# Mutating a minibinder against a PD-(D/E)XK nuclease domain-containing protein

The binder covered a largely hydrophobic face formed by the β-strands of the target, a PD-(D/E)XK nuclease domain-containing protein from Fastidiosibacteraceae. Two helices of the 90-residue minibinder lay against this face, and the starting design also reached the target's N-terminal segment. All structures and effects on binding described here were computed, and none was tested experimentally.

Target sequence, possibly one domain of the protein: MSRNNDTIPEDVTNHGKIDLTIIMRDKVVIIEFKLAKLGDAKSAIQQIKDKNYAEKYLSSNKPVYLIGMSFDPIERNVIDLVSECLDA

Starting design: ENIVIVELTGDAKSVLFRATKAALENANADKLIVRIPVKDKKGRMTTVDIVADGNEVTIRGLDSSDSDRDIITFRMIQASIYAVRKIFRQ

The predicted pose of the binder on its target:
Amino acid sequence: MSRNNDTIPEDVTNHGKIDLTIIMRDKVVIIEFKLAKLGDAKSAIQQIKDKNYAEKYLSSNKPVYLIGMSFDPIERNVIDLVSECLDA
Amino acid sequence: ENIVIVELTGDAKSVLFRATKAALENANADKLIVRIPVKDKKGRMTTVDIVADGNEVTIRGLDSSDSDRDIITFRMIQASIYAVRKIFRQ
Repeated sequence: MSRNNDTIPEDVTNHGKIDLTIIMRDKVVIIEFKLAKLGDAKSAIQQIKDKNYAEKYLSSNKPVYLIGMSFDPIERNVIDLVSECLDA
Repeated sequence: ENIVIVELTGDAKSVLFRATKAALENANADKLIVRIPVKDKKGRMTTVDIVADGNEVTIRGLDSSDSDRDIITFRMIQASIYAVRKIFRQ
């Protein structure tokens, strides 16, 4: 990773969140980091659900795991983490 | 003892994705080291290592003068690996 080509902090700063979707042979994992002043880790999971990010993967008969995290830029750390499994 | 070492280069979002995927693929390894080559302020090559050992995930090589962007990136990678190992490690 180059310290001068980093897009993650810009996405968090500009959009208040970053999300990842990782498709494995046996499961799907959807992770969202949310800026703490815009919401907690629970709200990150709710946003994944509201945007239908998980919906298309539920038809594949694989479990879908949601992981929400809240990040505080003052502490420069993740301050909240929740997870949930959606059955296929 | 099963130890997996993965060296990741590229932009921060790509590294976050690939580090998280490596943690998923190796959730049952006793130790996972994600090694990220970086340049220090004098342009010298060094590494930041994100070390998962059992239930603990630590960062080696952080510089206190690192930019907020870099610290945020490394902390997000750390949190991702921690979450994956907590949820999927057997």

Each design was made from the running best, initially the starting design, and compared with it. All mutations were in the binder.

## 1. Phe17Leu/Ile87Phe

Phe17Leu/Ile87Phe scored far below the starting design. In the first helix, Phe17 had packed against target Leu20 and Ile22, while Ile87, in the second, had rested on target Ile67 and Ser83. The mutant could not be placed reliably on the target. Shrinking one hydrophobic side chain and enlarging the other may have spoiled the fit, although their effects could not be separated.

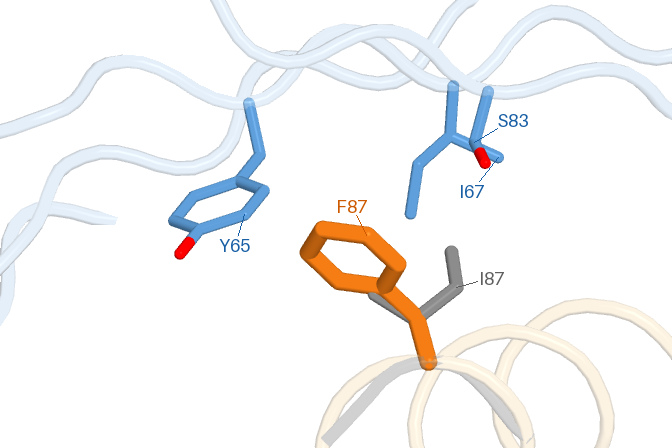
Ile87Phe laid onto the earlier pose beside target Tyr65, Ile67 and Ser83, with the old side chain gray, the new one orange and target residues blue. Throughout, dashed lines are the polar contacts of just the one model drawn; the description keeps to bonds found in a majority of the models.

## 2. Asp68Ser/Arg75Tyr

Asp68Ser/Arg75Tyr, both in the second helix, underperformed the starting design in silico. Serine lost the salt bridge from Asp68 to target Arg76. Tyr75 exchanged the arginine's contact with target Asn77 for packing on target Phe71 and Arg76, hydrogen bonding to the latter. The binder shifted, and its Lys13 and Leu16 left target Ile8. The tyrosine's gains apparently did not offset these losses.

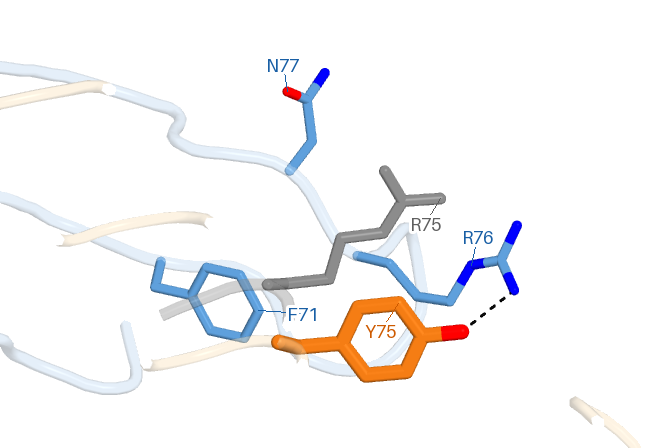
Arg75Tyr with target Phe71, Arg76 and Asn77.

## 3. Ala27Pro/Arg69Met

Ala27Pro/Arg69Met outperformed the starting design in silico and became the running best. Loop position 27 had no stable target contact before or after, and Met69 gave up the arginine's packing on target Pro9. Elsewhere, binder Ile87 gained contact with target Tyr65. Proline may have stiffened the loop, but the contacts at the mutated positions did not explain the improvement.

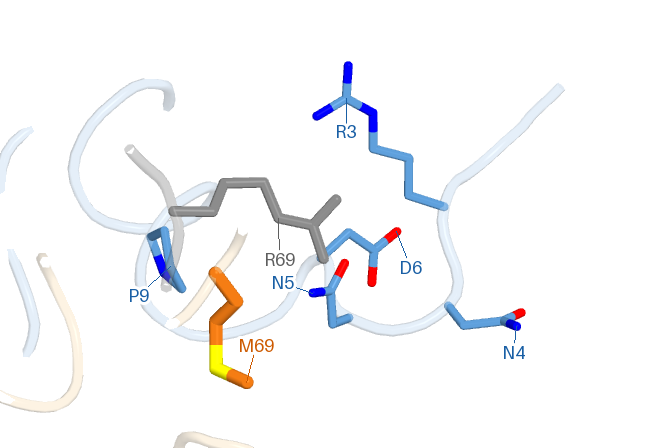
Arg69Met near target Arg3, Asn4, Asn5, Asp6 and Pro9.

## 4. Asn2Lys/Ala12Ser/Ser64Asp

Asn2Lys/Ala12Ser/Ser64Asp scored below the running best. Position 2, in the first strand, and position 64, in a loop, made no persistent target contact in either form. Serine at position 12 of the first helix lost the alanine's packing on target Ile8, and binder Arg75 left target Asn77. No single mutation could be held responsible.

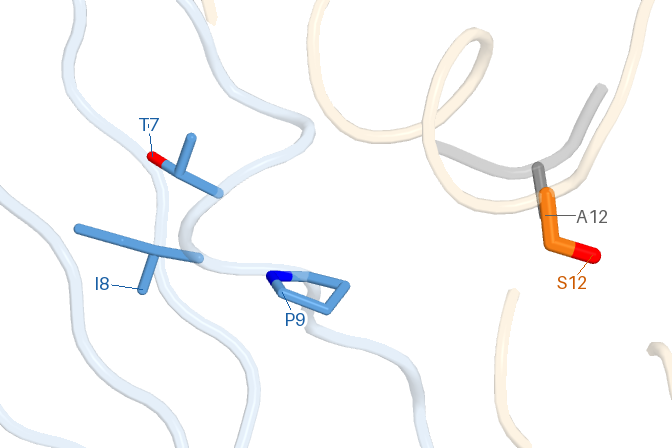
Ala12Ser with target Thr7, Ile8 and Pro9.

## 5. Ala12Ser/Met69Glu

With Ala12Ser/Met69Glu, the design scored level with the running best, which was retained. Ser12 again lost target Ile8 and only grazed target Pro9. Neither methionine nor glutamate at position 69 engaged the target. The Ile8 contact therefore seemed dispensable, and its loss was unlikely to account for design 4 by itself.

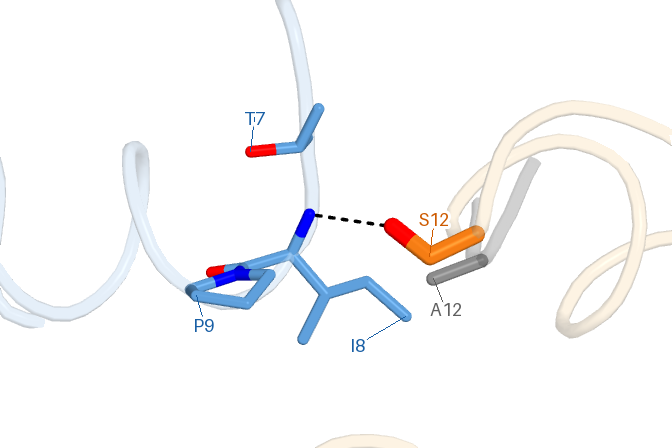
Ala12Ser beside target Thr7, Ile8 and Pro9.

## 6. Ser64Asp/Asp66Leu/Met69Glu

Ser64Asp/Asp66Leu/Met69Glu scored above the running best and replaced it. Asp64 formed a salt bridge with target Arg76, which serine had not engaged. Positions 66 and 69 had no stable target contacts before or after. An additional carboxylate beside the arginine was a plausible source of the gain. However, Asp64 had formed no such bridge in design 4, so its effect may have depended on the accompanying mutations.

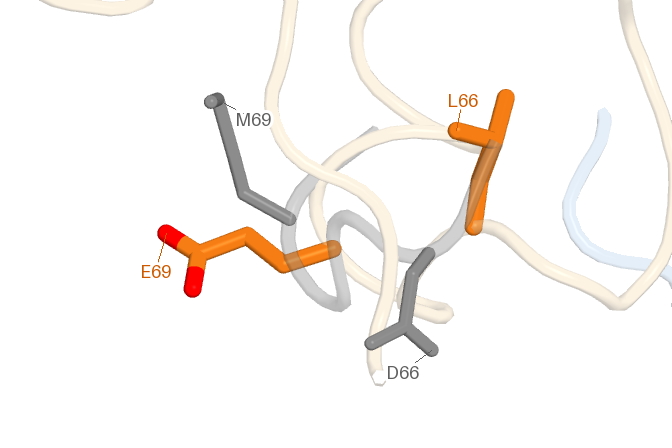
Met69Glu and Asp66Leu, with the old binder laid onto the new pose and no target residue close enough to be drawn.

## 7. Leu16Ser/Asp64Gln

Leu16Ser/Asp64Gln underperformed the running best in silico by a wide margin. Leu16, in the first helix, had packed on target Leu20 and Phe33, whereas the small, polar serine only brushed target Ile18 and Leu20. Neutral Gln64 lost the salt bridge to target Arg76. The binder moved, and its Asp68, Ile72 and Arg75 lost packing on target Arg76 or Asn77. Weakening both a hydrophobic and a charged anchor probably outweighed the new packing elsewhere.

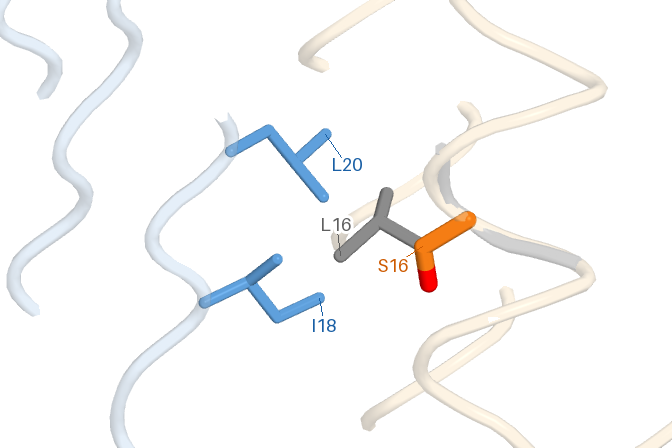
Leu16Ser with target Ile18 and Leu20, the old binder laid onto the new pose.

## 8. Leu24Tyr/Ile71Tyr/Ala79Phe

Leu24Tyr/Ile71Tyr/Ala79Phe scored far below the running best. Binder Leu24 had sat among target Ile22, Met24 and Val29, binder Ile71 against target Arg76, and binder Ala79 against target Met69 and Val78. With aromatic rings at all three helical positions, no dependable binding orientation emerged. Crowding was a possible cause, but it could not be assigned to a particular ring.

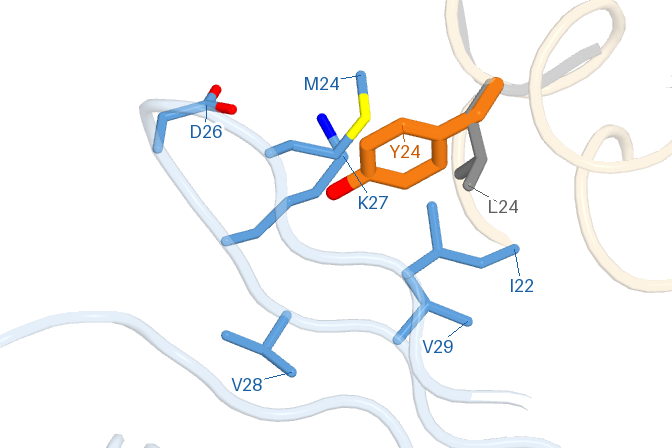
Leu24Tyr laid onto the earlier pose near target Ile22, Met24, Lys27 and Val29.

## 9. Leu16Met/Phe17Asn/Leu24Ser

Leu16Met/Phe17Asn/Leu24Ser greatly underperformed the running best in silico. The original side chains had formed a nonpolar stripe along the first helix, covering target Leu20, Ile22, Met24, Val29 and Phe33. The modeled complex was too uncertain for new contacts to be assigned. Methionine remained hydrophobic, but asparagine and serine were probably poor partners for a surface whose side chains offered little hydrogen bonding.

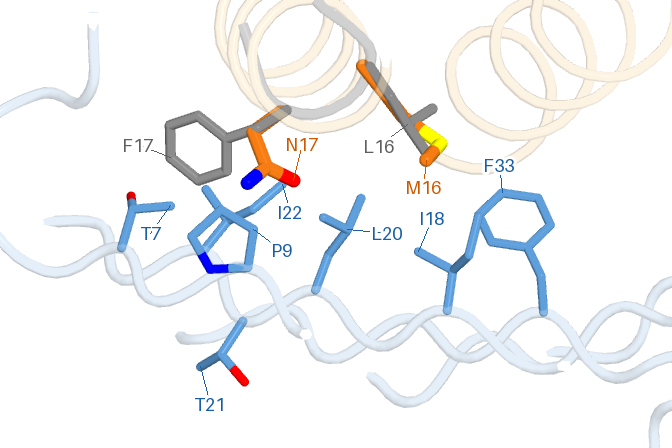
Phe17Asn and Leu16Met laid onto the earlier pose near target Ile18, Leu20, Ile22 and Phe33.

## 10. Asp68Glu/Phe88Tyr

Asp68Glu/Phe88Tyr scored far below the running best. Asp68 had packed against target Arg76 and paired with its charge, while Phe88, at the end of the second helix, had contacted target Lys27, Val29 and Tyr65. Although the mutations added only a methylene and a hydroxyl group, the binder's placement became unreliable. One or both sites may have required a precise fit.

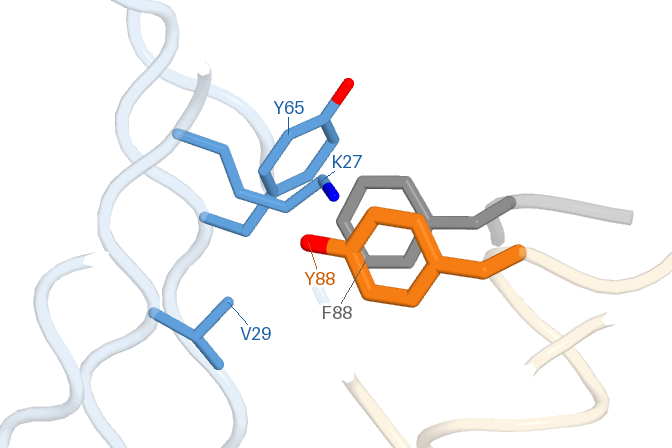
Phe88Tyr with target Lys27, Val29 and Tyr65.

## 11. Lys13Gly/Arg18Glu

For Lys13Gly/Arg18Glu, the result was on a par with the running best, and the mutations were not kept. Neither position in the first helix held a stable target contact before or after. This probably explained why removing one side chain and reversing the charge of another made little difference.

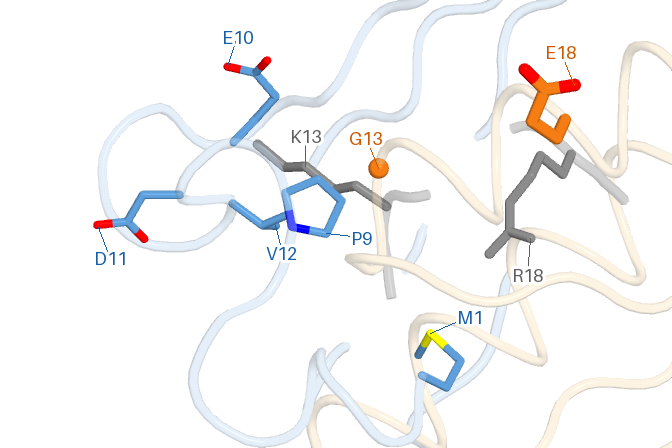
Lys13Gly and Arg18Glu near target Met1, Pro9, Glu10, Asp11 and Val12.

## 12. Leu24Met/Ala83Ser

Leu24Met/Ala83Ser underperformed the running best heavily in silico. Binder Met24 kept the leucine's partners, target Ile22, Met24 and Val29, and binder Glu25 gained contact with target Met24. In the second helix, binder Ser83 retained target Ile67 but lost target Leu81. A hydroxyl on this nonpolar patch, or the greater flexibility of methionine, may have been costly, though the modest contact changes did not fully explain so large a drop.

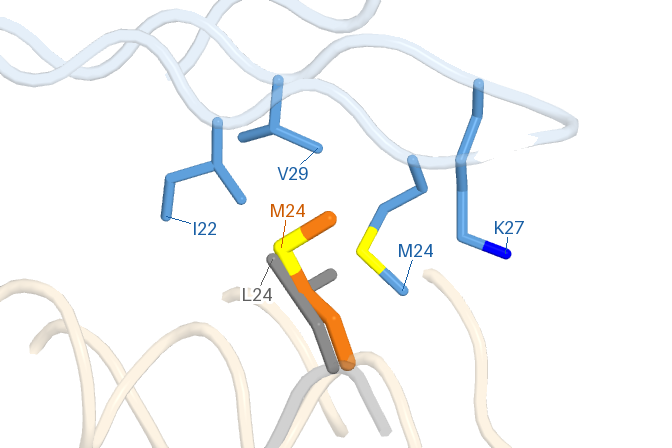
Leu24Met with target Ile22, Met24, Lys27 and Val29.

## 13. Ile71Val/Arg75Tyr

Ile71Val/Arg75Tyr scored far below the running best. Val71 still packed on target Arg76, and Tyr75 again left target Asn77 for target Phe71 and Arg76. The binder shifted, breaking its Asp64 salt bridge and the packing of its Asp68 and Ile72 on target Arg76. Together with design 2, this suggested that tyrosine disturbed the arrangement around that arginine, although it was never tested alone.

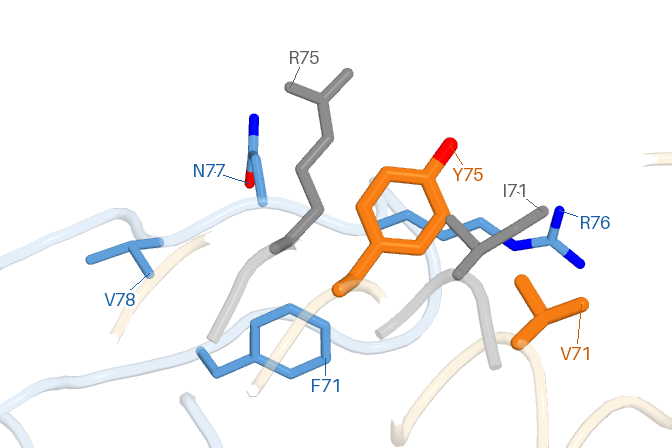
Arg75Tyr and Ile71Val with target Phe71, Arg76, Asn77 and Val78.

## 14. Ala12Ser/Ala79Trp

Ala12Ser/Ala79Trp outperformed the running best in silico and took its place. By this stage, position 12 had no stable target contact as either residue. Trp79 preserved the alanine's packing on target Met69 and Val78, extended it to target Leu81, and hydrogen bonded to target Asn77. The indole, a broad nonpolar ring with a hydrogen-bond donor, was the likelier source of the gain. Its fit also suggested that bulk at position 79 had not by itself caused the result of design 8.

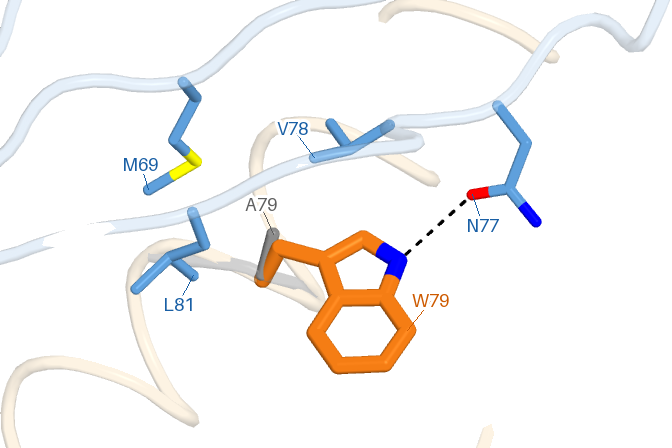
Ala79Trp with target Met69, Asn77, Val78 and Leu81.

## 15. Thr20Ile/Asp68Trp

Thr20Ile/Asp68Trp scored below the running best. In the first helix, Ile20 kept the threonine's contact with target Ile22 and added target Ile31. Trp68 packed on target Pro73 but lost the aspartate's packing and salt bridge with target Arg76. Binder Ser12 gained contact with target Ile8, binder Lys13 exchanged target Asp19 and Leu20 for a salt bridge to target Asp11, and binder Lys21 left target Ile22. The added contacts apparently did not compensate for those lost.

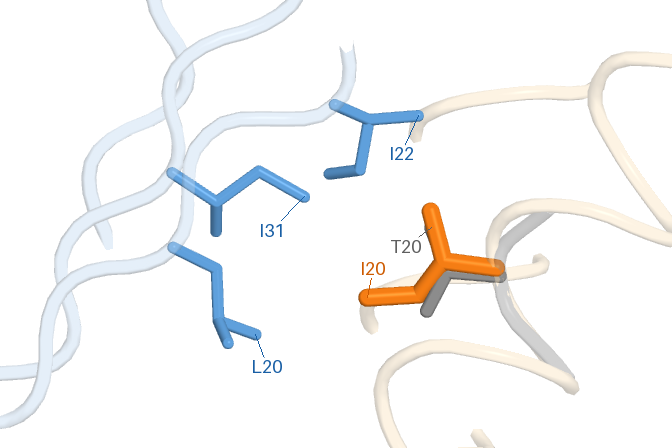
Thr20Ile with target Leu20, Ile22 and Ile31, the old binder laid onto the new pose.

## 16. Asp64Gln/Ile72Glu/Met76Phe

Asp64Gln/Ile72Glu/Met76Phe underperformed the running best in silico. Gln64 again lacked the salt bridge to target Arg76. In the second helix, Glu72 touched target His15 instead of the isoleucine's partners, target Phe71, Pro73 and Arg76. Binder Phe76 retained the methionine's contacts with target Ile18, Phe33 and Phe71. The binder shifted, separating its Lys13 from target Asp19 and Leu20 and its Leu16 from target Phe33. Reduced contact around target Arg76 probably contributed to the decline.

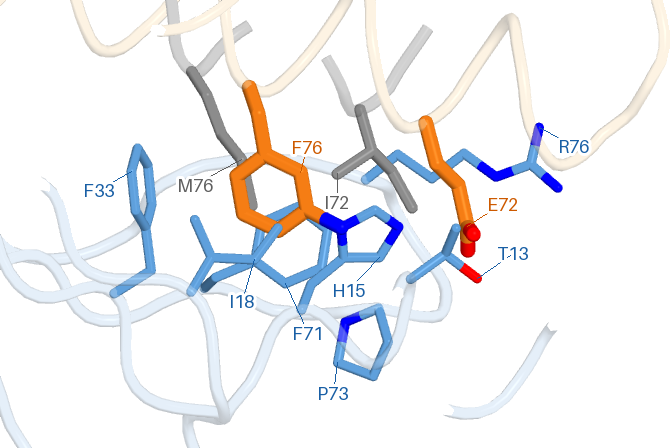
Met76Phe and Ile72Glu with target His15, Ile18, Phe33, Phe71, Pro73 and Arg76.

## The final design and the target's preferences

Design 14 was the overall best. It scored far above the starting design, had a confidently predicted interface, and carried Ala12Ser/Ala27Pro/Ser64Asp/Asp66Leu/Arg69Glu/Ala79Trp.

Final sequence: ENIVIVELTGDSKSVLFRATKAALENPNADKLIVRIPVKDKKGRMTTVDIVADGNEVTIRGLDDSLSDEDIITFRMIQWSIYAVRKIFRQ

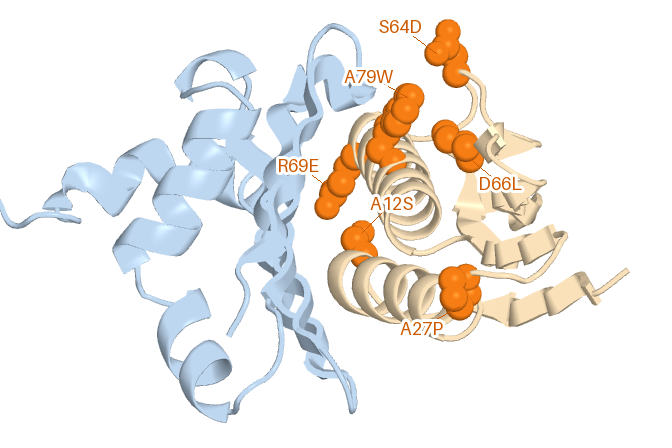
The final complex, with the target pale blue, the binder pale orange and the side chains that differ from the start as orange spheres.

The predictions favored close hydrophobic packing across the target's strands. In the first helix, binder Leu16, Phe17 and Leu24 covered target Leu20, Ile22, Met24, Val29 and Phe33. In the second, binder Met76 met target Ile18, Phe33 and Phe71, while Ala83, Ile87 and Phe88 covered the patch around target Tyr65 and Ile67. Binder position 79 had room for tryptophan, which combined packing with a hydrogen bond to target Asn77.

Around target Arg76, the models favored aspartates at binder positions 64 and 68, supported by aliphatic Ile71 and Ile72, with Arg75 against target Asn77. Contact with the target's N-terminal segment appeared unnecessary.

Subject to the caveat that mutations were always tested in combination, the predictions argued against polar residues at binder positions 16, 17, 24, 72 and 83, tyrosine at position 75, and replacement of either aspartate paired with target Arg76. Even conservative mutations at the existing anchors appeared in designs that scored far lower.